# Side-chain preferences of an antibody Fv against Campylobacterota cytochrome c

Target, a cytochrome c sequence from Campylobacterota: MKKIICAIFFGTCLLSTSLYASTVKGKIFYAQYLKPVCGFNGEVMGKKHTVSEWKTFYDNNQLSLAIKALCPNAPLMTTEKDLTNLYHFLSSFASDSGNVPSCN

Starting antibody Fv: VH: EVQLVQSGAEVKKPGESLKISCKGSGYTFADYYHGWVRQMPGKGLEWMGIIYPARGSIRYSPSFQGQVTISADKSITTAYLQWSSLKASDTAMYYCARSTDGQGNALDYWGQGTLVTVSS VL: DIVMTQTPLSSPVTLGQPASISCRSSQSLLFLDGFTLLSWLQQRPGQPPRLLIYKASNRASGVPDRFSGSGAGTDFTLKISRVEAEDVGVYYCMQSLQVPSTFGGGTKVEIK

Here is the predicted structure of the unmutated complex.
Amino acid sequence: MKKIICAIFFGTCLLSTSLYASTVKGKIFYAQYLKPVCGFNGEVMGKKHTVSEWKTFYDNNQLSLAIKALCPNAPLMTTEKDLTNLYHFLSSFASDSGNVPSCN
Amino acid sequence: EVQLVQSGAEVKKPGESLKISCKGSGYTFADYYHGWVRQMPGKGLEWMGIIYPARGSIRYSPSFQGQVTISADKSITTAYLQWSSLKASDTAMYYCARSTDGQGNALDYWGQGTLVTVSS
Amino acid sequence: DIVMTQTPLSSPVTLGQPASISCRSSQSLLFLDGFTLLSWLQQRPGQPPRLLIYKASNRASGVPDRFSGSGAGTDFTLKISRVEAEDVGVYYCMQSLQVPSTFGGGTKVEIK
């Protein structure tokens, strides 16, 4: 009974956790590779654009250039996994996102 | 060495279906976007659409939306362009090319082209 | 859609002399005040297109330094400092700021 209740409850969190895990990977990637050359944390970068703007950059294959416009020393990123993780992270702190943490 | 190798020339009749291919090698296929470009005989270049294989998302030029299908198979590093019912006006050279946002979505490597001839 | 207009349609050039090709876009190709999303392609007779210049002024790998790109906003130029016989072909500008990407009509460079 406890196991079934936890599984159902964590089933919803697991779906949110997949997006949350990507967001966390994006934050870690930013901290490791972008923050040292940009000089500011990724939440600051995220707030420079709306959710809709970040989605447009991502959908139009312009995310790496959008990051480089905000941080000229940023390396150009071509790996789709890294771009996906950065997108989820940056958009989670977009100017109109409300900055609400997920299941934590 | 980066290469895009396209399937061979095709001679078809109006109303027939066709699927042509573009196999990428010498790079991580899923890390790049793949586009299709039409060149009608004696004419310039026309951008048809692009596929993002890692996401499976596709964007078409409005002129080609509903006229062709773009797809890819990451497991064999191949992009496809497909017609369900060819018209004589589809007679053209078709190129695949790859891009990345790091180069501003410029088309940096091109296939050799596939000539499609549709005649009754 | 962004309209790309090239001039001239044809550019006959004496070997060893410069050539200049113009491309104009119907709207600015500047992305986020940082990058100009304009490229130049060369198509030699009977061959697929080849990338020469990306982001307005960056030469692609393996492109000779006699090719240079310049311009910003809506007005762009490809220059060939000394035309060689292998430079014969059609040159296209392309914008990649918006979907659909669009090409100029092409400029034929030929030896006179």

The site spans target Phe57 to Ala69, mostly helical but with Asn61 in a loop, and a second stretch from Leu76 to Leu83. Light-chain CDR-L1 covers a largely nonpolar patch formed by target Phe57, Leu65, Ala66 and Ala69, while the heavy-chain loops meet the more polar surface around target Asn61 and Glu80. Numbering is sequential along each chain.

All structures here are computed, so every effect on binding is a prediction rather than a measurement.

## Trial 1: heavy-chain D101F

In the starting design, heavy-chain Asp101 of CDR-H3 touches target Asn61 and Ser64 and hydrogen-bonds to the backbone of Leu63 and Ser64. With D101F, modelled binding drops sharply. The variant cannot be placed reliably on the target, though in this setting it may miss the aspartate's hydrogen bonds. The starting design remains the running best.

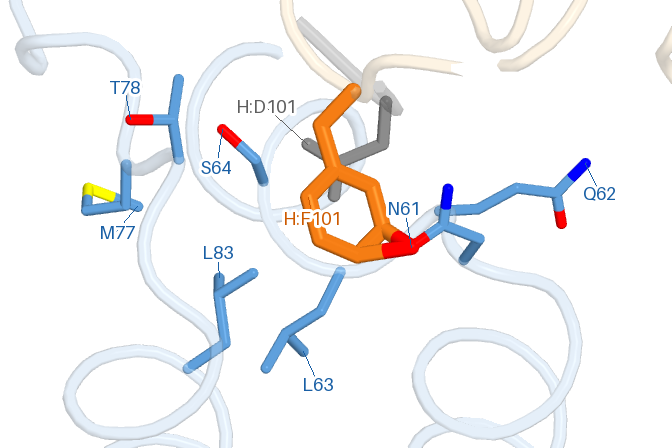
Heavy-chain D101F, with the old side chain gray, the new one orange, and target residues including Asn61, Leu63 and Ser64 blue. Only one of the repeated predictions is pictured each time, with dashes for its possible hydrogen bonds; the description keeps to bonds found in a majority of the models.

## Trial 2: heavy-chain D31N/T100I

Heavy-chain Asp31 in CDR-H1 grazes target Thr78, Thr79 and Glu80, and heavy-chain Thr100 in CDR-H3 grazes target Asn61 and Thr78. For this variant, predicted affinity rises greatly. Asn31 stays peripheral, while Ile100 rests against target Thr78. Heavy-chain Asp101 gains contact with target Leu83, and heavy-chain Asn105 loses its bond to the target Asn61 backbone. CDR-H3 may be settling toward Thr78, although neither substitution is tested alone. Both carry forward.

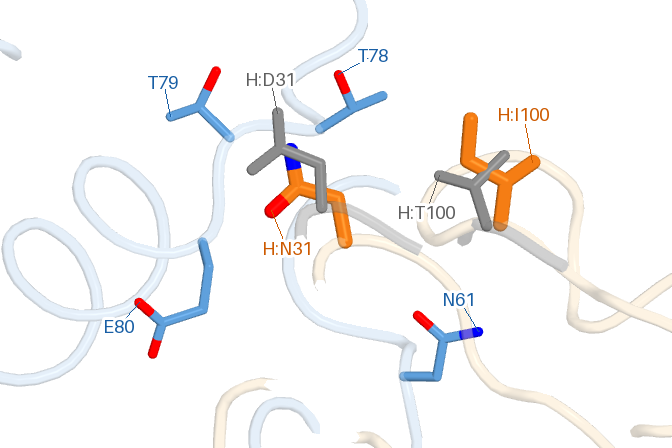
Heavy-chain D31N/T100I beside target Asn61, Thr78, Thr79 and Glu80.

## Trial 3: heavy-chain N31D / light-chain G34A

Heavy-chain Asn31 brushes target Thr78 to Glu80, and light-chain Gly34 in CDR-L1 has no lasting contact. The pair is predicted to improve binding. The restored Asp31 only skims target Glu80, whereas Ala34 meets target Ala69. Its methyl group plausibly extends coverage of the nonpolar patch, but the reversion could also contribute. Contacts with target Leu83 and Leu65, from heavy-chain Asp101 and light-chain Leu37 respectively, lapse. The running best now carries heavy-chain T100I and light-chain G34A.

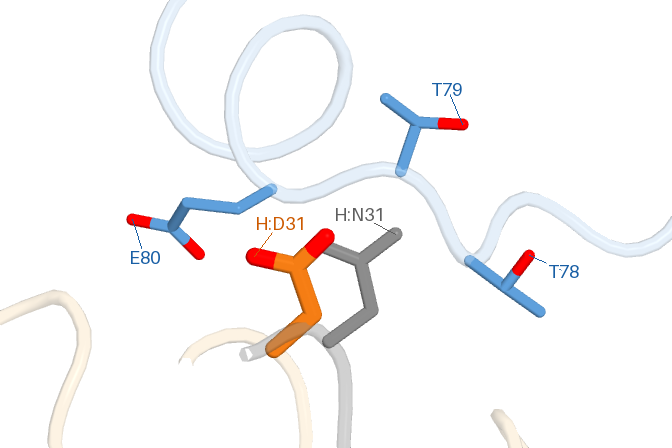
Heavy-chain N31D beside target Thr78, Thr79 and Glu80.

## Trial 4: heavy-chain R55L / light-chain L97H

Heavy-chain Arg55 in CDR-H2 lies against target Tyr58, hydrogen-bonds to it and forms a salt bridge with Glu80. Light-chain Leu97 in CDR-L3 bonds through its backbone to target Gln62. The predicted outcome is a large loss of binding. His97 keeps the backbone bond, while Leu55 touches target Tyr58 and Glu80 without polar bonding. Losing arginine's charge and hydrogen-bond donors is a likely cause, though the histidine may share the cost.

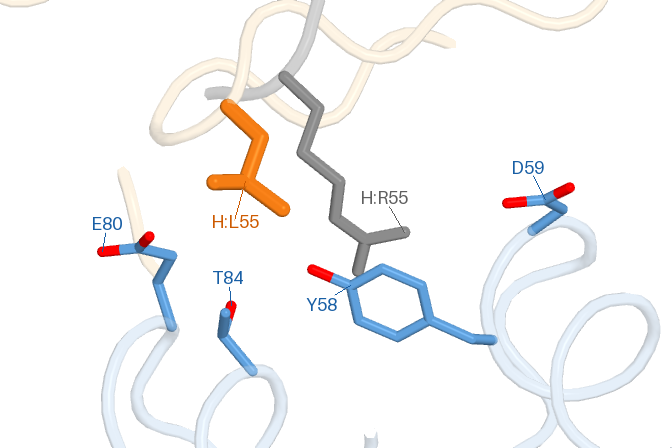
Heavy-chain R55L with target Tyr58, Asp59, Glu80 and Thr84.

## Trial 5: light-chain F31M

Light-chain Phe31 in CDR-L1 nestles among target Phe57, Gln62, Leu65 and Ala66. The computed effect of F31M on binding is negative. Methionine reaches the same residues, but a flexible chain may fill this surface less well than a rigid aromatic ring. Heavy-chain Tyr33 also loses its hydrogen bond to the target Asp59 backbone.

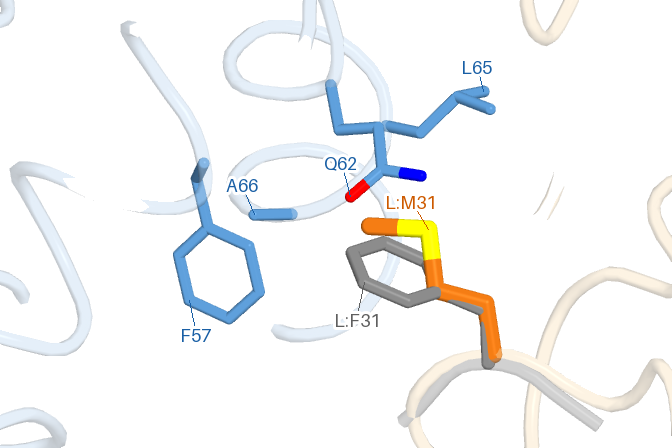
Light-chain F31M with target Phe57, Gln62, Leu65 and Ala66.

## Trial 6: light-chain L32N/S96M

Light-chain Leu32 covers target Phe57, Ala66 and Ala69, while light-chain Ser96 in CDR-L3 just reaches target Gln62. After these substitutions, the modelled interface is much less stable. Asn32 retains only target Phe57, and Met96 remains marginal. Light-chain Leu37 regains target Leu65, but an amide probably suits this nonpolar patch poorly. The methionine's share cannot be separated.

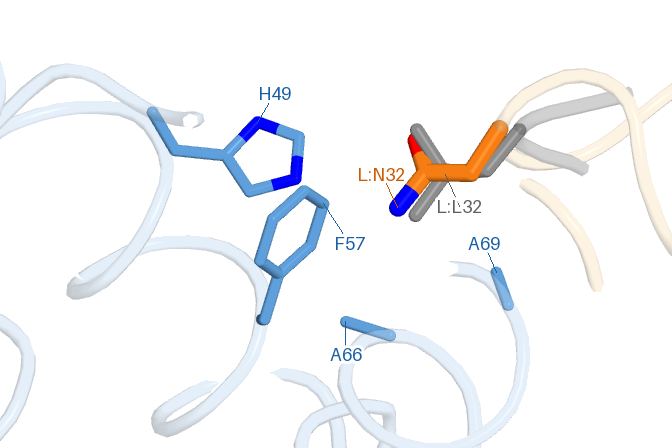
Light-chain L32N with target His49, Phe57, Ala66 and Ala69.

## Trial 7: heavy-chain R59Q/S99V

Heavy-chain Arg59 in CDR-H2 hydrogen-bonds to target Asn60, and heavy-chain Ser99 in CDR-H3 lightly touches target Asn61. With R59Q/S99V, modelled binding holds about steady. Gln59 preserves the hydrogen bond and Val99 stays at the fringe, suggesting that target Asn60 accepts a neutral polar partner. Neither substitution carries forward.

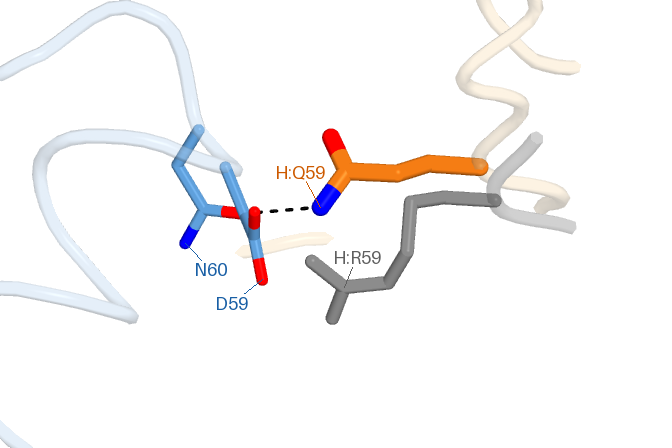
Heavy-chain R59Q beside target Asp59 and Asn60.

## Trial 8: heavy-chain D31R / light-chain F31Q

Heavy-chain Asp31 skims target Glu80, and light-chain Phe31 sits against target Phe57, Gln62, Leu65 and Ala66. Predicted affinity falls far below that of the running best. No dependable bound arrangement emerges, so contacts cannot explain the result. Exchanging the ring for a polar amide is plausibly costly, but the arginine may also matter.

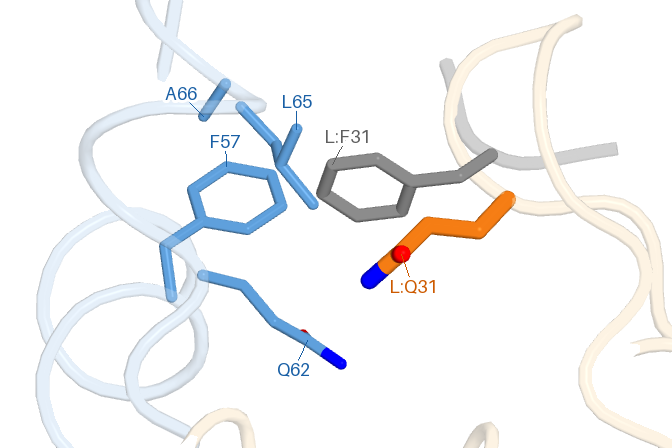
Light-chain F31Q with target Phe57, Gln62, Leu65 and Ala66.

## Trial 9: light-chain F31I

Here isoleucine replaces the light-chain Phe31 ring that spans target Phe57, Gln62, Leu65 and Ala66. F31I is predicted to impair binding. Ile31 reaches only target Gln62, and although light-chain Leu32 picks up target Leu65, light-chain Ala34 loses target Ala69. The bond from heavy-chain Tyr33 to target Asp59 also disappears. Taken with F31M, this suggests that the position needs the ring's size and shape as well as hydrophobicity.

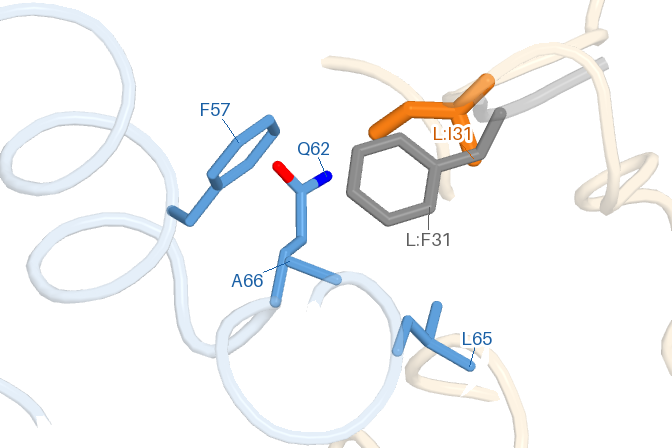
Light-chain F31I with target Phe57, Gln62, Leu65 and Ala66.

## Trial 10: heavy-chain R55I / light-chain F31S

Heavy-chain Arg55 links target Tyr58 and Glu80, while light-chain Phe31 covers the patch around target Phe57. The computed outcome is a severe loss of binding. The variant's position on the target is uncertain, leaving no contacts to interpret. Removing a salt bridge and an aromatic ring together may weaken the modelled hold of both chains.

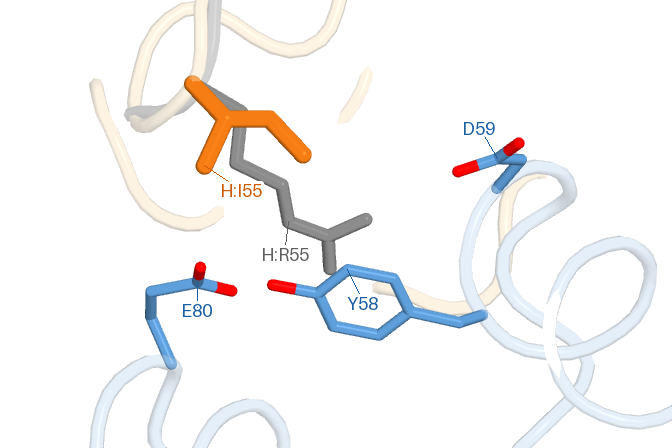
Heavy-chain R55I, with the variant overlaid on the earlier design's pose, beside target Tyr58, Asp59 and Glu80.

## Trial 11: heavy-chain D101F

In the running best, heavy-chain Asp101 touches and hydrogen-bonds to target Thr78. The predicted effect of D101F on binding is positive. Phe101 lies across target Met77, Thr78, Thr79, Glu80 and Leu83. Heavy-chain Arg55 adds a salt bridge to target Asp59, the heavy-chain Ile100 backbone bonds to target Asn61, and heavy-chain Asp31 replaces Ala54 against target Glu80.

The same substitution fares badly in trial 1, without heavy-chain T100I and light-chain G34A. With those present, position 101 already faces Thr78 instead of the target backbone at Leu63 and Ser64, so a ring plausibly finds surface to cover at less cost in hydrogen bonds. D101F joins the running best.

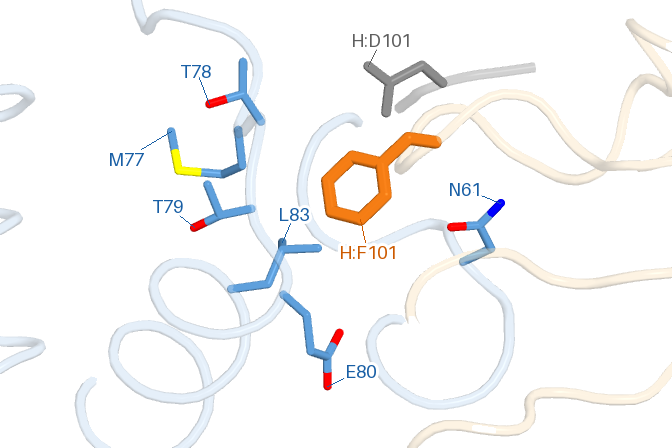
Heavy-chain D101F with target Asn61, Met77, Thr78, Thr79, Glu80 and Leu83.

## Trial 12: heavy-chain G102L/N105G

Both CDR-H3 residues hydrogen-bond to target Asn61, Gly102 through its backbone. After G102L/N105G, the interface is expected to be far less stable. Leu102 meets target Ser64 and Leu76, but neither position still bonds to Asn61, and heavy-chain contacts around target Glu80 rearrange. The added nonpolar contact apparently cannot repay the disturbed polar network.

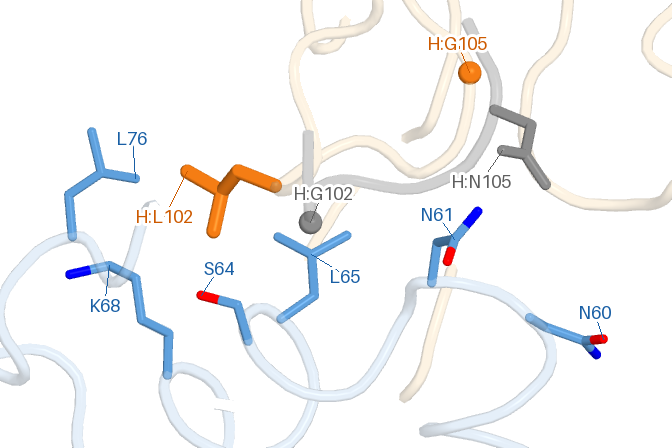
Heavy-chain G102L/N105G with target residues including Asn61, Ser64 and Leu76.

## Trial 13: heavy-chain Q103V/N105S

Heavy-chain Gln103 shares a backbone hydrogen bond with target Asn61 and leans on Leu65 and Leu76, while heavy-chain Asn105 also bonds to Asn61. With this pair, modelled binding drops steeply. Neither new residue keeps a stable contact. Heavy-chain Ile100 loses its bond to target Asn61, and heavy-chain Phe101 loses target Met77 and Thr79. The shorter side chains may leave the whole loop poorly seated.

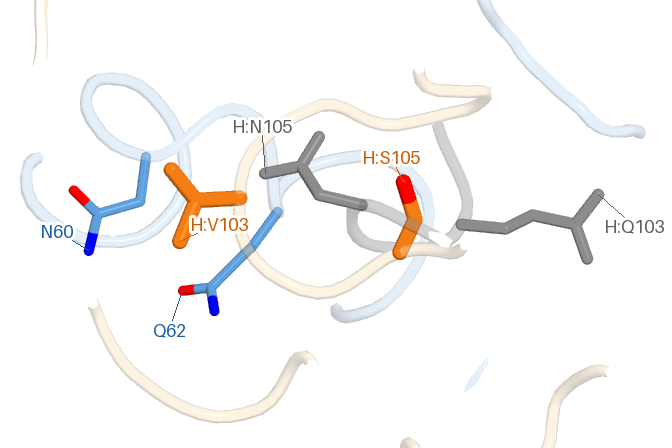
Heavy-chain Q103V/N105S, with the old binder overlaid on the new pose, beside target Asn60 and Gln62.

## Trial 14: heavy-chain R55I/S99Q

Heavy-chain Arg55 now pairs with target Asp59 and Glu80 and bonds to the Tyr58 backbone, while heavy-chain Ser99 grazes target Asn61. Predicted affinity falls greatly relative to the running best. Ile55 keeps only nonpolar contact with target Tyr58. Gln99 gains a hydrogen bond to target Asn61, but heavy-chain Gln103 loses its own. Both the missing salt bridges and crowding around Asn61 could contribute.

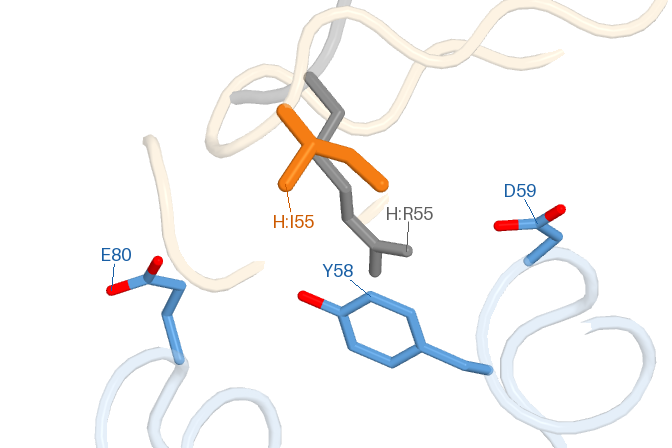
Heavy-chain R55I with target Tyr58, Asp59 and Glu80.

## Trial 15: heavy-chain R55K/N105H

Heavy-chain Arg55 engages target Tyr58, Asp59 and Glu80, and heavy-chain Asn105 bonds to target Asn61. R55K/N105H is expected to impair binding severely. Lys55 touches target Tyr58 without the hydrogen bond or salt bridges, and His105 makes no sustained contact. Positive charge alone may not reproduce arginine's reach and geometry, though the lost bond to Asn61 could matter as much.

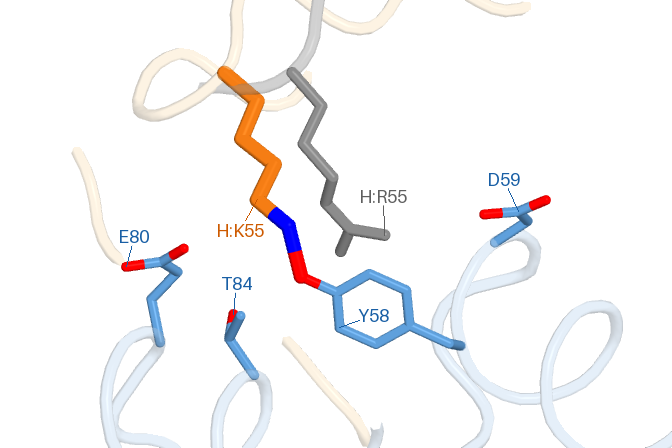
Heavy-chain R55K with target Tyr58, Asp59, Glu80 and Thr84.

## Trial 16: heavy-chain G104H

Heavy-chain Gly104 in CDR-H3 uses its backbone to hydrogen-bond with the backbone and side chain of target Asn61. The predicted outcome of G104H is a large loss of binding. His104 only brushes target Asn61 and Leu65. Heavy-chain Gln103 loses its Asn61 bond too, and heavy-chain Arg55 its salt bridge to target Asp59. Glycine probably permits a close approach that a bulky side chain obstructs.

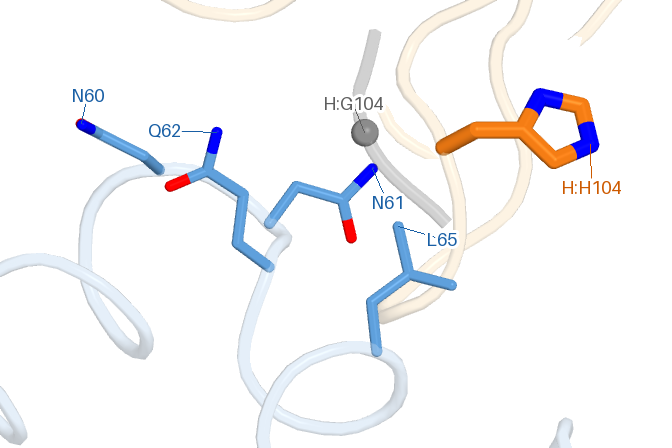
Heavy-chain G104H with target Asn60, Asn61, Gln62 and Leu65.

## The resulting design

The best design is that of trial 11, with heavy-chain T100I/D101F and light-chain G34A. It is predicted to bind far better than the start, and its interface is modelled with confidence.

Final sequence: VH: EVQLVQSGAEVKKPGESLKISCKGSGYTFADYYHGWVRQMPGKGLEWMGIIYPARGSIRYSPSFQGQVTISADKSITTAYLQWSSLKASDTAMYYCARSIFGQGNALDYWGQGTLVTVSS VL: DIVMTQTPLSSPVTLGQPASISCRSSQSLLFLDAFTLLSWLQQRPGQPPRLLIYKASNRASGVPDRFSGSGAGTDFTLKISRVEAEDVGVYYCMQSLQVPSTFGGGTKVEIK

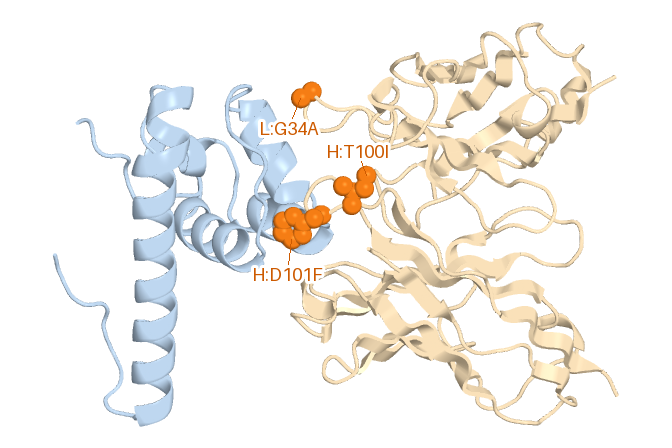
The final complex, with the target pale blue, the binder pale orange and side chains that differ from the start as orange spheres.

## What this target wants from a binder

The predictions favor a CDR-H3 that surrounds target Asn61 with hydrogen bonds, from the backbones of heavy-chain Ile100, Gly102, Gln103 and Gly104 and from the Asn105 side chain. Beside it, they favor heavy-chain Phe101 against target Met77 to Glu80 and Leu83, a benefit seen only with heavy-chain Ile100 and light-chain Ala34 present. Arginine is preferred at heavy-chain position 55, facing target Tyr58, Asp59 and Glu80, although every replacement there comes with a second substitution. Heavy-chain position 59 appears to accept either arginine or glutamine.

On the nonpolar patch, the predictions favor light-chain residues with complementary shapes: aromatic Phe31, aliphatic Leu32 and small Ala34, with Phe35 alongside. They argue against polar replacements on that patch, against giving up heavy-chain Arg55, and against bulk at heavy-chain Gly104 or other changes that break the hydrogen bonds around target Asn61.